Design review of a minibinder for a Deinococcus metal-sensitive transcriptional regulator

The target is a metal-sensitive transcriptional regulator from Deinococcus.

Target sequence: MTHEPSRRHDITVQLARIEGHVRAIKEMNEAGKSYVEVLHQLGAVQAALRKAARMIVDDHVEGCLVDALDRSTGQQAVSDLKQALQIVLR

Starting binder: LEELRRKVEALPEGDPEGRLDATIEAIEYAFEGRKPESRPEYVRNLTRMIKGLLDGGPVADFQAPARAVLDRVAADAA

Modelled complex:
């Protein structure tokens, strides 16, 4: 058992904030805000998405390592962890 | 194993791909060489390595846990 149910909730809350933020950016663009201001907000959304991905990885890293090292069928857990790390670092 | 150690010690600042490659290899070595009594140490140090990879801080903060993993792999192989 590598994470608590409340962490899934925290990830969901972060994603909901990003959804609202993207909606606000859409409205700024429709209202004719300067392109630099819109780009600044998109940059903030990119940072928020990286934070959400980091939260997901942080929840699973220790458990994935335990599964990989403790179980006879841990090769899938190793493969999944490698994939998750590659995704987060893109 | 000694090739990986050389890669770790030669890592420059600001090389996230190099840190990723080293992390993947270290996980594979720990998976192949694991002893039951060493598993908590592997988990602890690999977690610290991954944090250093994800945080992107000073290379020394990545190298320290990486060195510990490689030392444990070598000790378990003896």
């Amino acid at each position: 058992m590598t994470h608590e149910p409340s962490r899934r909730h925290d990830i969901t809350v972060q994603l909901a904030r990003i959804e609202g933020h993207v909606r606000a950016i859409k409205e700024m663009n429709e209202a004719g805000k300067s392109y630099v201001e819109v780009l600044h907000q998109l940059g903030a959304v990119q940072a928020a998405l990286r934070k959400a991905a980091r939260m997901i990885v942080d929840d699973h890293v220790e458990g994935c390592l335990v599964d990989a090292l403790d179980r006879s069928t841990g090769q899938q857990a190793v493969s999944d962890l490698k994939q998750a790390l590659q995704i987060v670092l893109r | 194993l000694e090739e990986l150690r050389r890669k770790v010690e030669a890592l420059p600042e600001g090389d996230p791909e190099g840190r990723l490659d080293a992390t993947i290899e270290a996980i594979e070595y720990a998976f192949e060489g694991r002893k039951p009594e060493s598993r908590p140490e592997y988990v602890r140090n690999l977690t610290r390595m991954i944090k250093g990879l994800l945080d992107g801080g000073p290379v020394a903060d990545f190298q320290a846990p990486a060195r510990a993993v490689l030392d444990r792999v070598a000790a378990d192989a003896a």

All structures here are computed, and every statement about binding is a prediction drawn from a modeled interface, not a measurement.

The first mutant is I24M, and predicted binding is enhanced by it. Both side chains rest against target K82 from the binder's second helix. Nearby, binder I27 gains target L65 and binder L54 gains target L85, while binder E28 loses its salt bridge to target K82 and binder F31 leaves target V78. Flexible methionine may let the helices settle into better nonpolar packing. This mutant becomes the template.

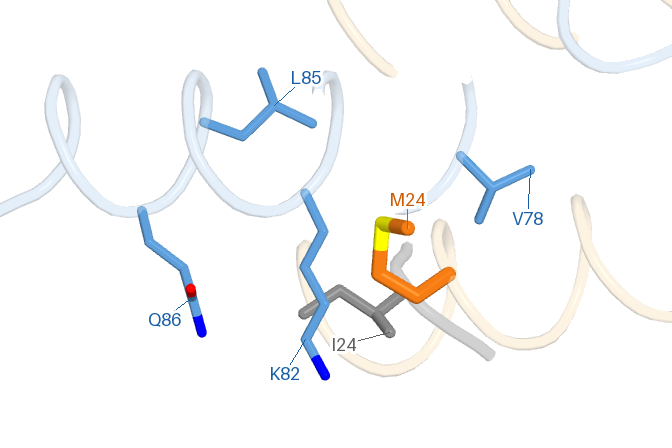
I24M near target V78, K82, L85 and Q86, with the old side chain in gray, the new one in orange and target residues in blue. Each close-up shows one of several predicted models, with close polar atoms joined by dashes; the text counts only contacts that most of the models share.

Given P16M+L46Y, predicted binding drops. Binder P16 grazes target L89, whereas methionine finds no lasting partner. On the third helix, Y46 keeps the leucine's contact with target L65, but binder I27 loses that residue. The ring may crowd its neighbor, though the two swaps cannot be separated.

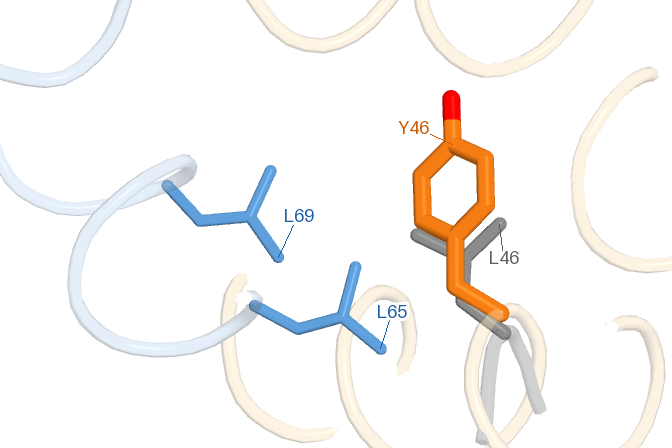
L46Y with target L65 and L69.

With I50M, the binder is expected to bind far more loosely. Binder I50 sits among target V61, L65 and L85, and the mutant has no reliable modeled placement. Methionine is also hydrophobic, so its longer, unbranched shape is the likelier problem.

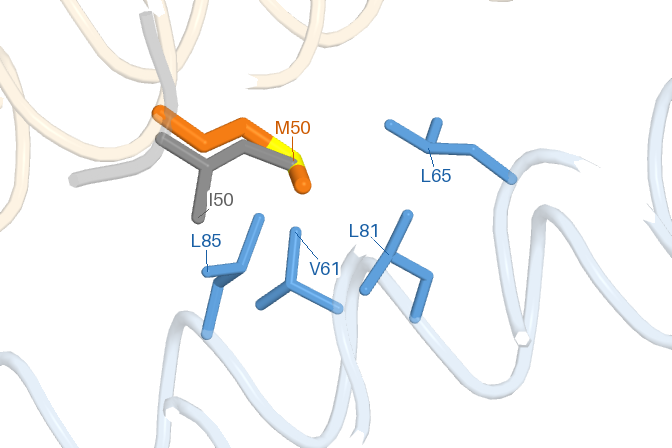
I50M among target V61, L65, L81 and L85.

Next comes L53E, which greatly diminishes predicted binding. Binder L53 lies against target L89, and with glutamate the complex cannot be modeled with confidence. A charge probably makes a poor substitute for leucine's close nonpolar fit.

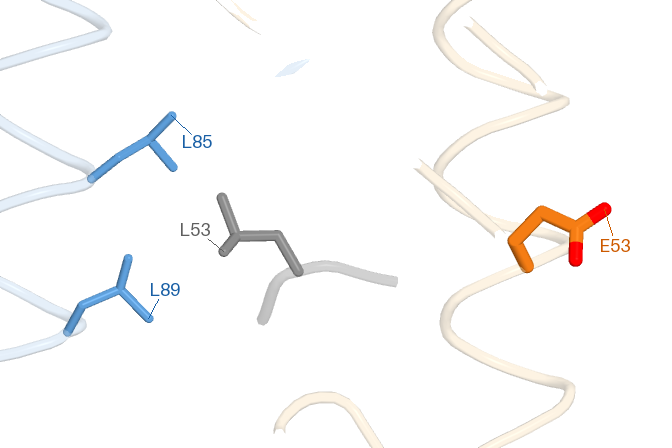
L53E laid onto the template's pose, with target L85 and L89.

Predicted binding falls sharply given I27M+L54A. In the template, binder I27 touches target L65 and V78, and binder L54 spans target R54, L85, V88 and L89. The mutant's placement is uncertain. Alanine would leave much of that broad patch uncovered, but the swap at 27 may share the blame.

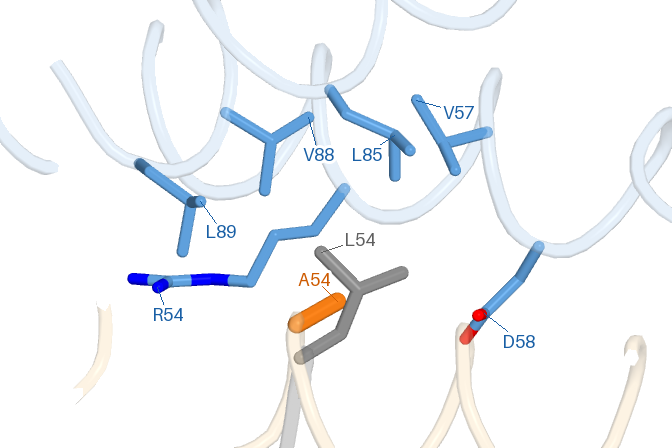
L54A with target R54, V57, D58, L85, V88 and L89.

Once Y42A+L53M is introduced, modeled binding is much looser, and no dependable arrangement emerges. Binder Y42 only brushes target L69, while binder L53 has a firmer contact with target L89. Position 53 may need leucine's shape as well as its hydrophobicity, although removing the ring at 42 could also matter.

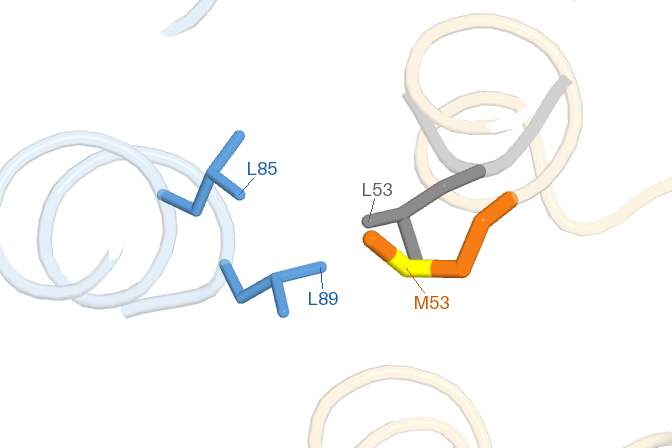
L53M with target L85 and L89.

The next mutant, Y42N, leaves predicted binding essentially unaffected. Asparagine skims target L69 just as tyrosine does, so the ring seems dispensable here. That points tentatively to L53M as the trouble in the previous pair, though alanine is not asparagine. The template keeps Y42.

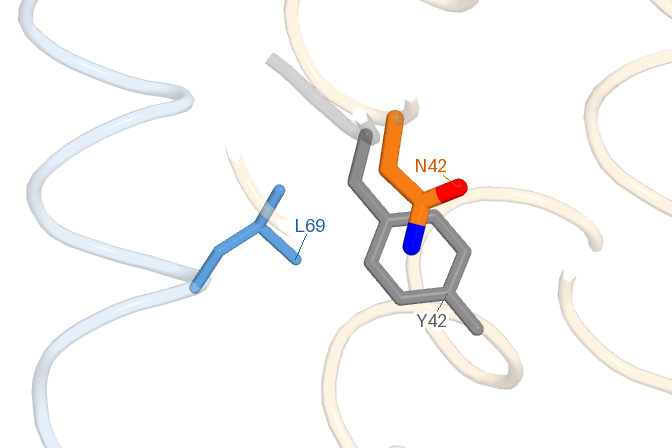
Y42N beside target L69.

Given P16E+L46F, computed binding drops. Binder E16 stays at the fringe of target L89, like the proline. F46 still meets target L65, and binder I27 again loses it. The same loss without tyrosine's hydroxyl suggests that ring bulk is responsible, but position 16 changes in both mutants.

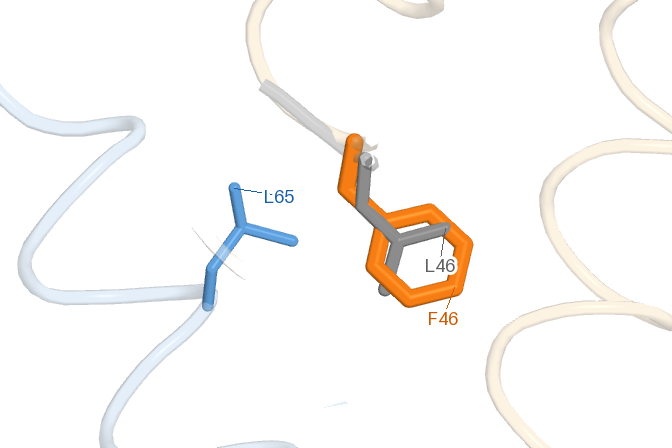
L46F against target L65.

With D55Y, the binder is predicted to hold the target more loosely. Binder D55 forms a salt bridge with target R54, which tyrosine replaces with simple packing. Binder L53 gains target L85 and binder L54 gains target V57, but these apparently do not repay the lost charge pair.

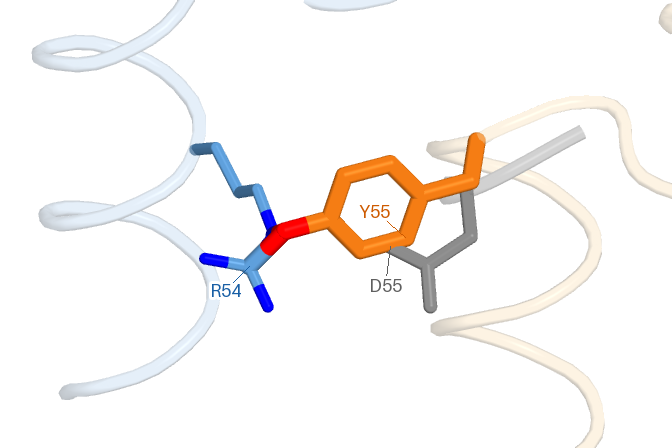
D55Y beside target R54.

Predicted binding is greatly diminished by L46I+I50F. Both original binder residues touch target L65, and I50 also reaches target V61 and L85. The mutant cannot be placed reliably. Phenylalanine may overfill the site that resists methionine, though branching close to the backbone at 46 could contribute.

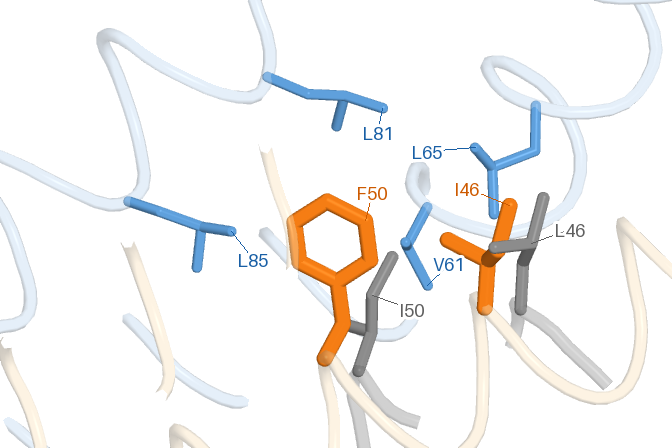
I50F and L46I with target V61, L65, L81 and L85.

Modeled binding declines given Y42F+L46Y. Binder F42 loses the faint touch on target L69, and Y46 stays on target L65. Binder E28 regains its salt bridge to target K82, binder F31 regains target V78, and binder P36 meets target L69. However, binder L20 and I50 lose target L85, and binder I27 loses target L65. Every mutant with a ring at 46 shares that last loss, which strengthens the case for crowding.

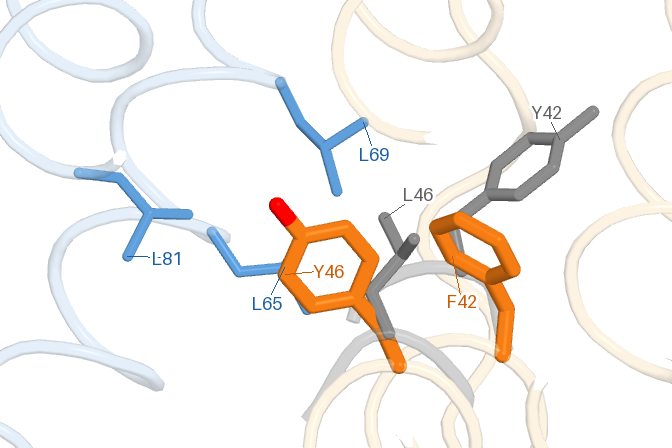
L46Y and Y42F with target L65, L69 and L81.

Once M24G is introduced, the binder is expected to bind more loosely. Binder M24 leans on target K82, which glycine hardly reaches. Losing the side chain probably costs packing along the lysine's nonpolar stem, and glycine may also weaken the helix.

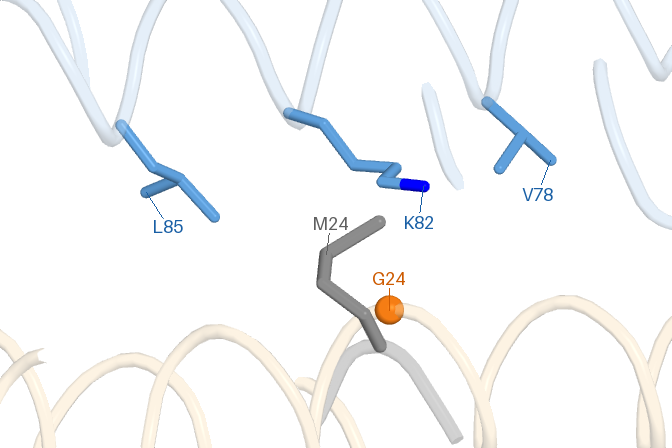
M24G with target V78, K82 and L85.

The pair F31R+R39V enhances predicted binding. Binder F31 contacts target A68 and G74. Arginine keeps both, adds target L69 and hydrogen bonds to the backbone of target A68, where a helix ends and carbonyls tend to be free. At binder position 39, valine retains only a trace of arginine's contact with target L69. The new hydrogen bond is a plausible source of the gain, but neither swap is tested alone. Both join M24 in the template.

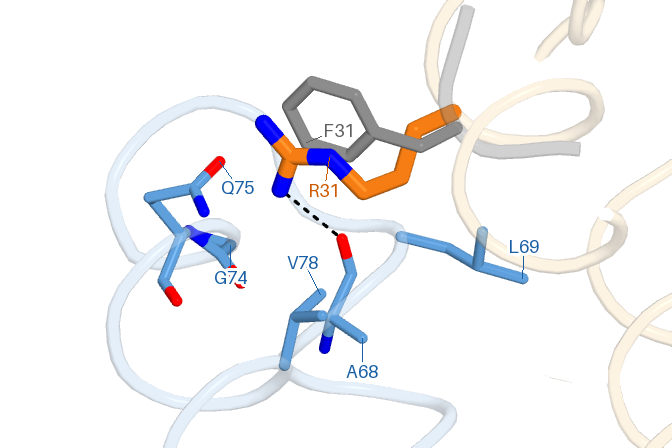
F31R with target A68, L69, G74, Q75 and V78.

Given T47N, predicted binding plunges. Binder T47 rests against target V61, and the mutant has no trustworthy placement. A larger, more polar amide may fit poorly there, though this modest contact does not explain so large an effect.

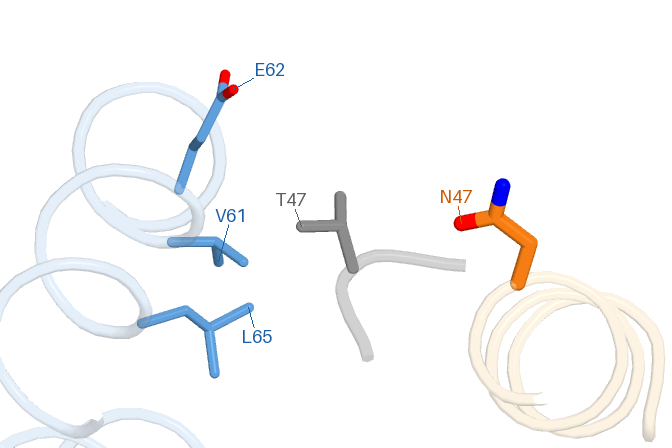
T47N laid onto the template's pose, with target V61, E62 and L65.

With I50V+G52A, the binder is predicted to bind more tightly. Binder V50 keeps target V61 and L85 but gives up target L65 and L81, which isoleucine touches in this template. Neither residue at binder position 52 makes a lasting target contact, so the contacts do not explain the gain. Valine may ease a tight fit, or alanine may steady the third helix. Both swaps enter the template.

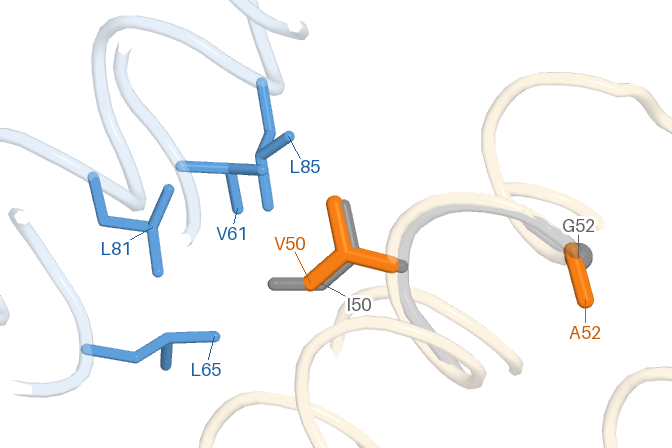
I50V and G52A with target V61, L65, L81 and L85.

Predicted binding is greatly diminished by V43L+T47W. Binder V43 nestles against target E62, L65 and V66, while binder T47 now just grazes target V61, E62 and L65. The modeled complex becomes unreliable. Both swaps add bulk facing the same target helix, and either could hold the binder away from it.

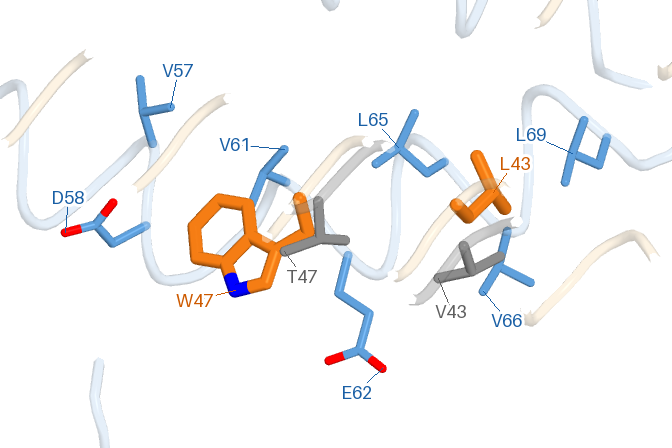
V43L and T47W laid onto the template's pose, with target V57, D58, V61, E62, L65, V66 and L69.

The best design carries I24M+F31R+R39V+I50V+G52A. Its predicted binding is far better than the starting binder's, and its interface is modeled with confidence.

Final binder: LEELRRKVEALPEGDPEGRLDATMEAIEYAREGRKPESVPEYVRNLTRMVKALLDGGPVADFQAPARAVLDRVAADAA

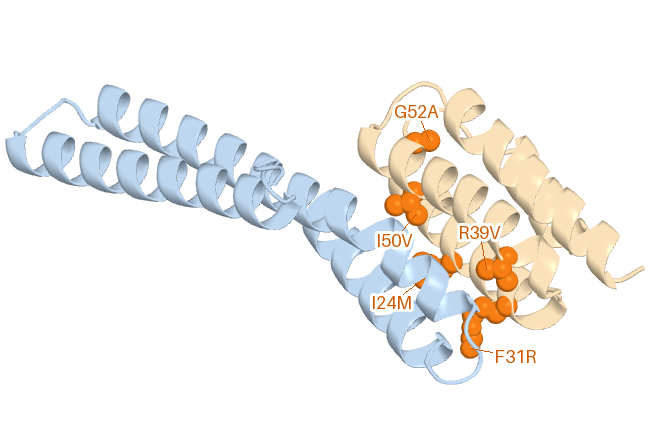
The final complex, with the target in pale blue, the binder in pale orange and side chains that differ from the start as orange spheres.

For this target, the predictions favor compact aliphatic side chains along the binder's third helix. Binder V43, L46 and V50 cover target V61, E62, L65, V66 and L85, while binder L53 and L54 cover the patch around target V88 and L89. From the second helix, binder L20 meets target L85 and L89, I27 meets target L65, and a long nonpolar M24 reaches target V78 and K82.

At the edges, the predictions favor an acid at binder 55 opposite target R54. They also favor binder R31, tested only with V39, which hydrogen bonds to the backbone of target A68 as binder R34 does to that of target L69. Binder 42 tolerates asparagine, and helix-friendly alanine at 52 is supported only alongside V50.

The predictions disfavor methionine at binder 50, glutamate at 53, asparagine at 47, glycine at 24 and tyrosine at 55. Paired swaps also caution, less conclusively, against rings at 46 or 50, added bulk at 43 or 47, methionine at 27 or 53, and trimming 54. Close fit in the hydrophobic center appears to matter more than extra bulk or extra contacts.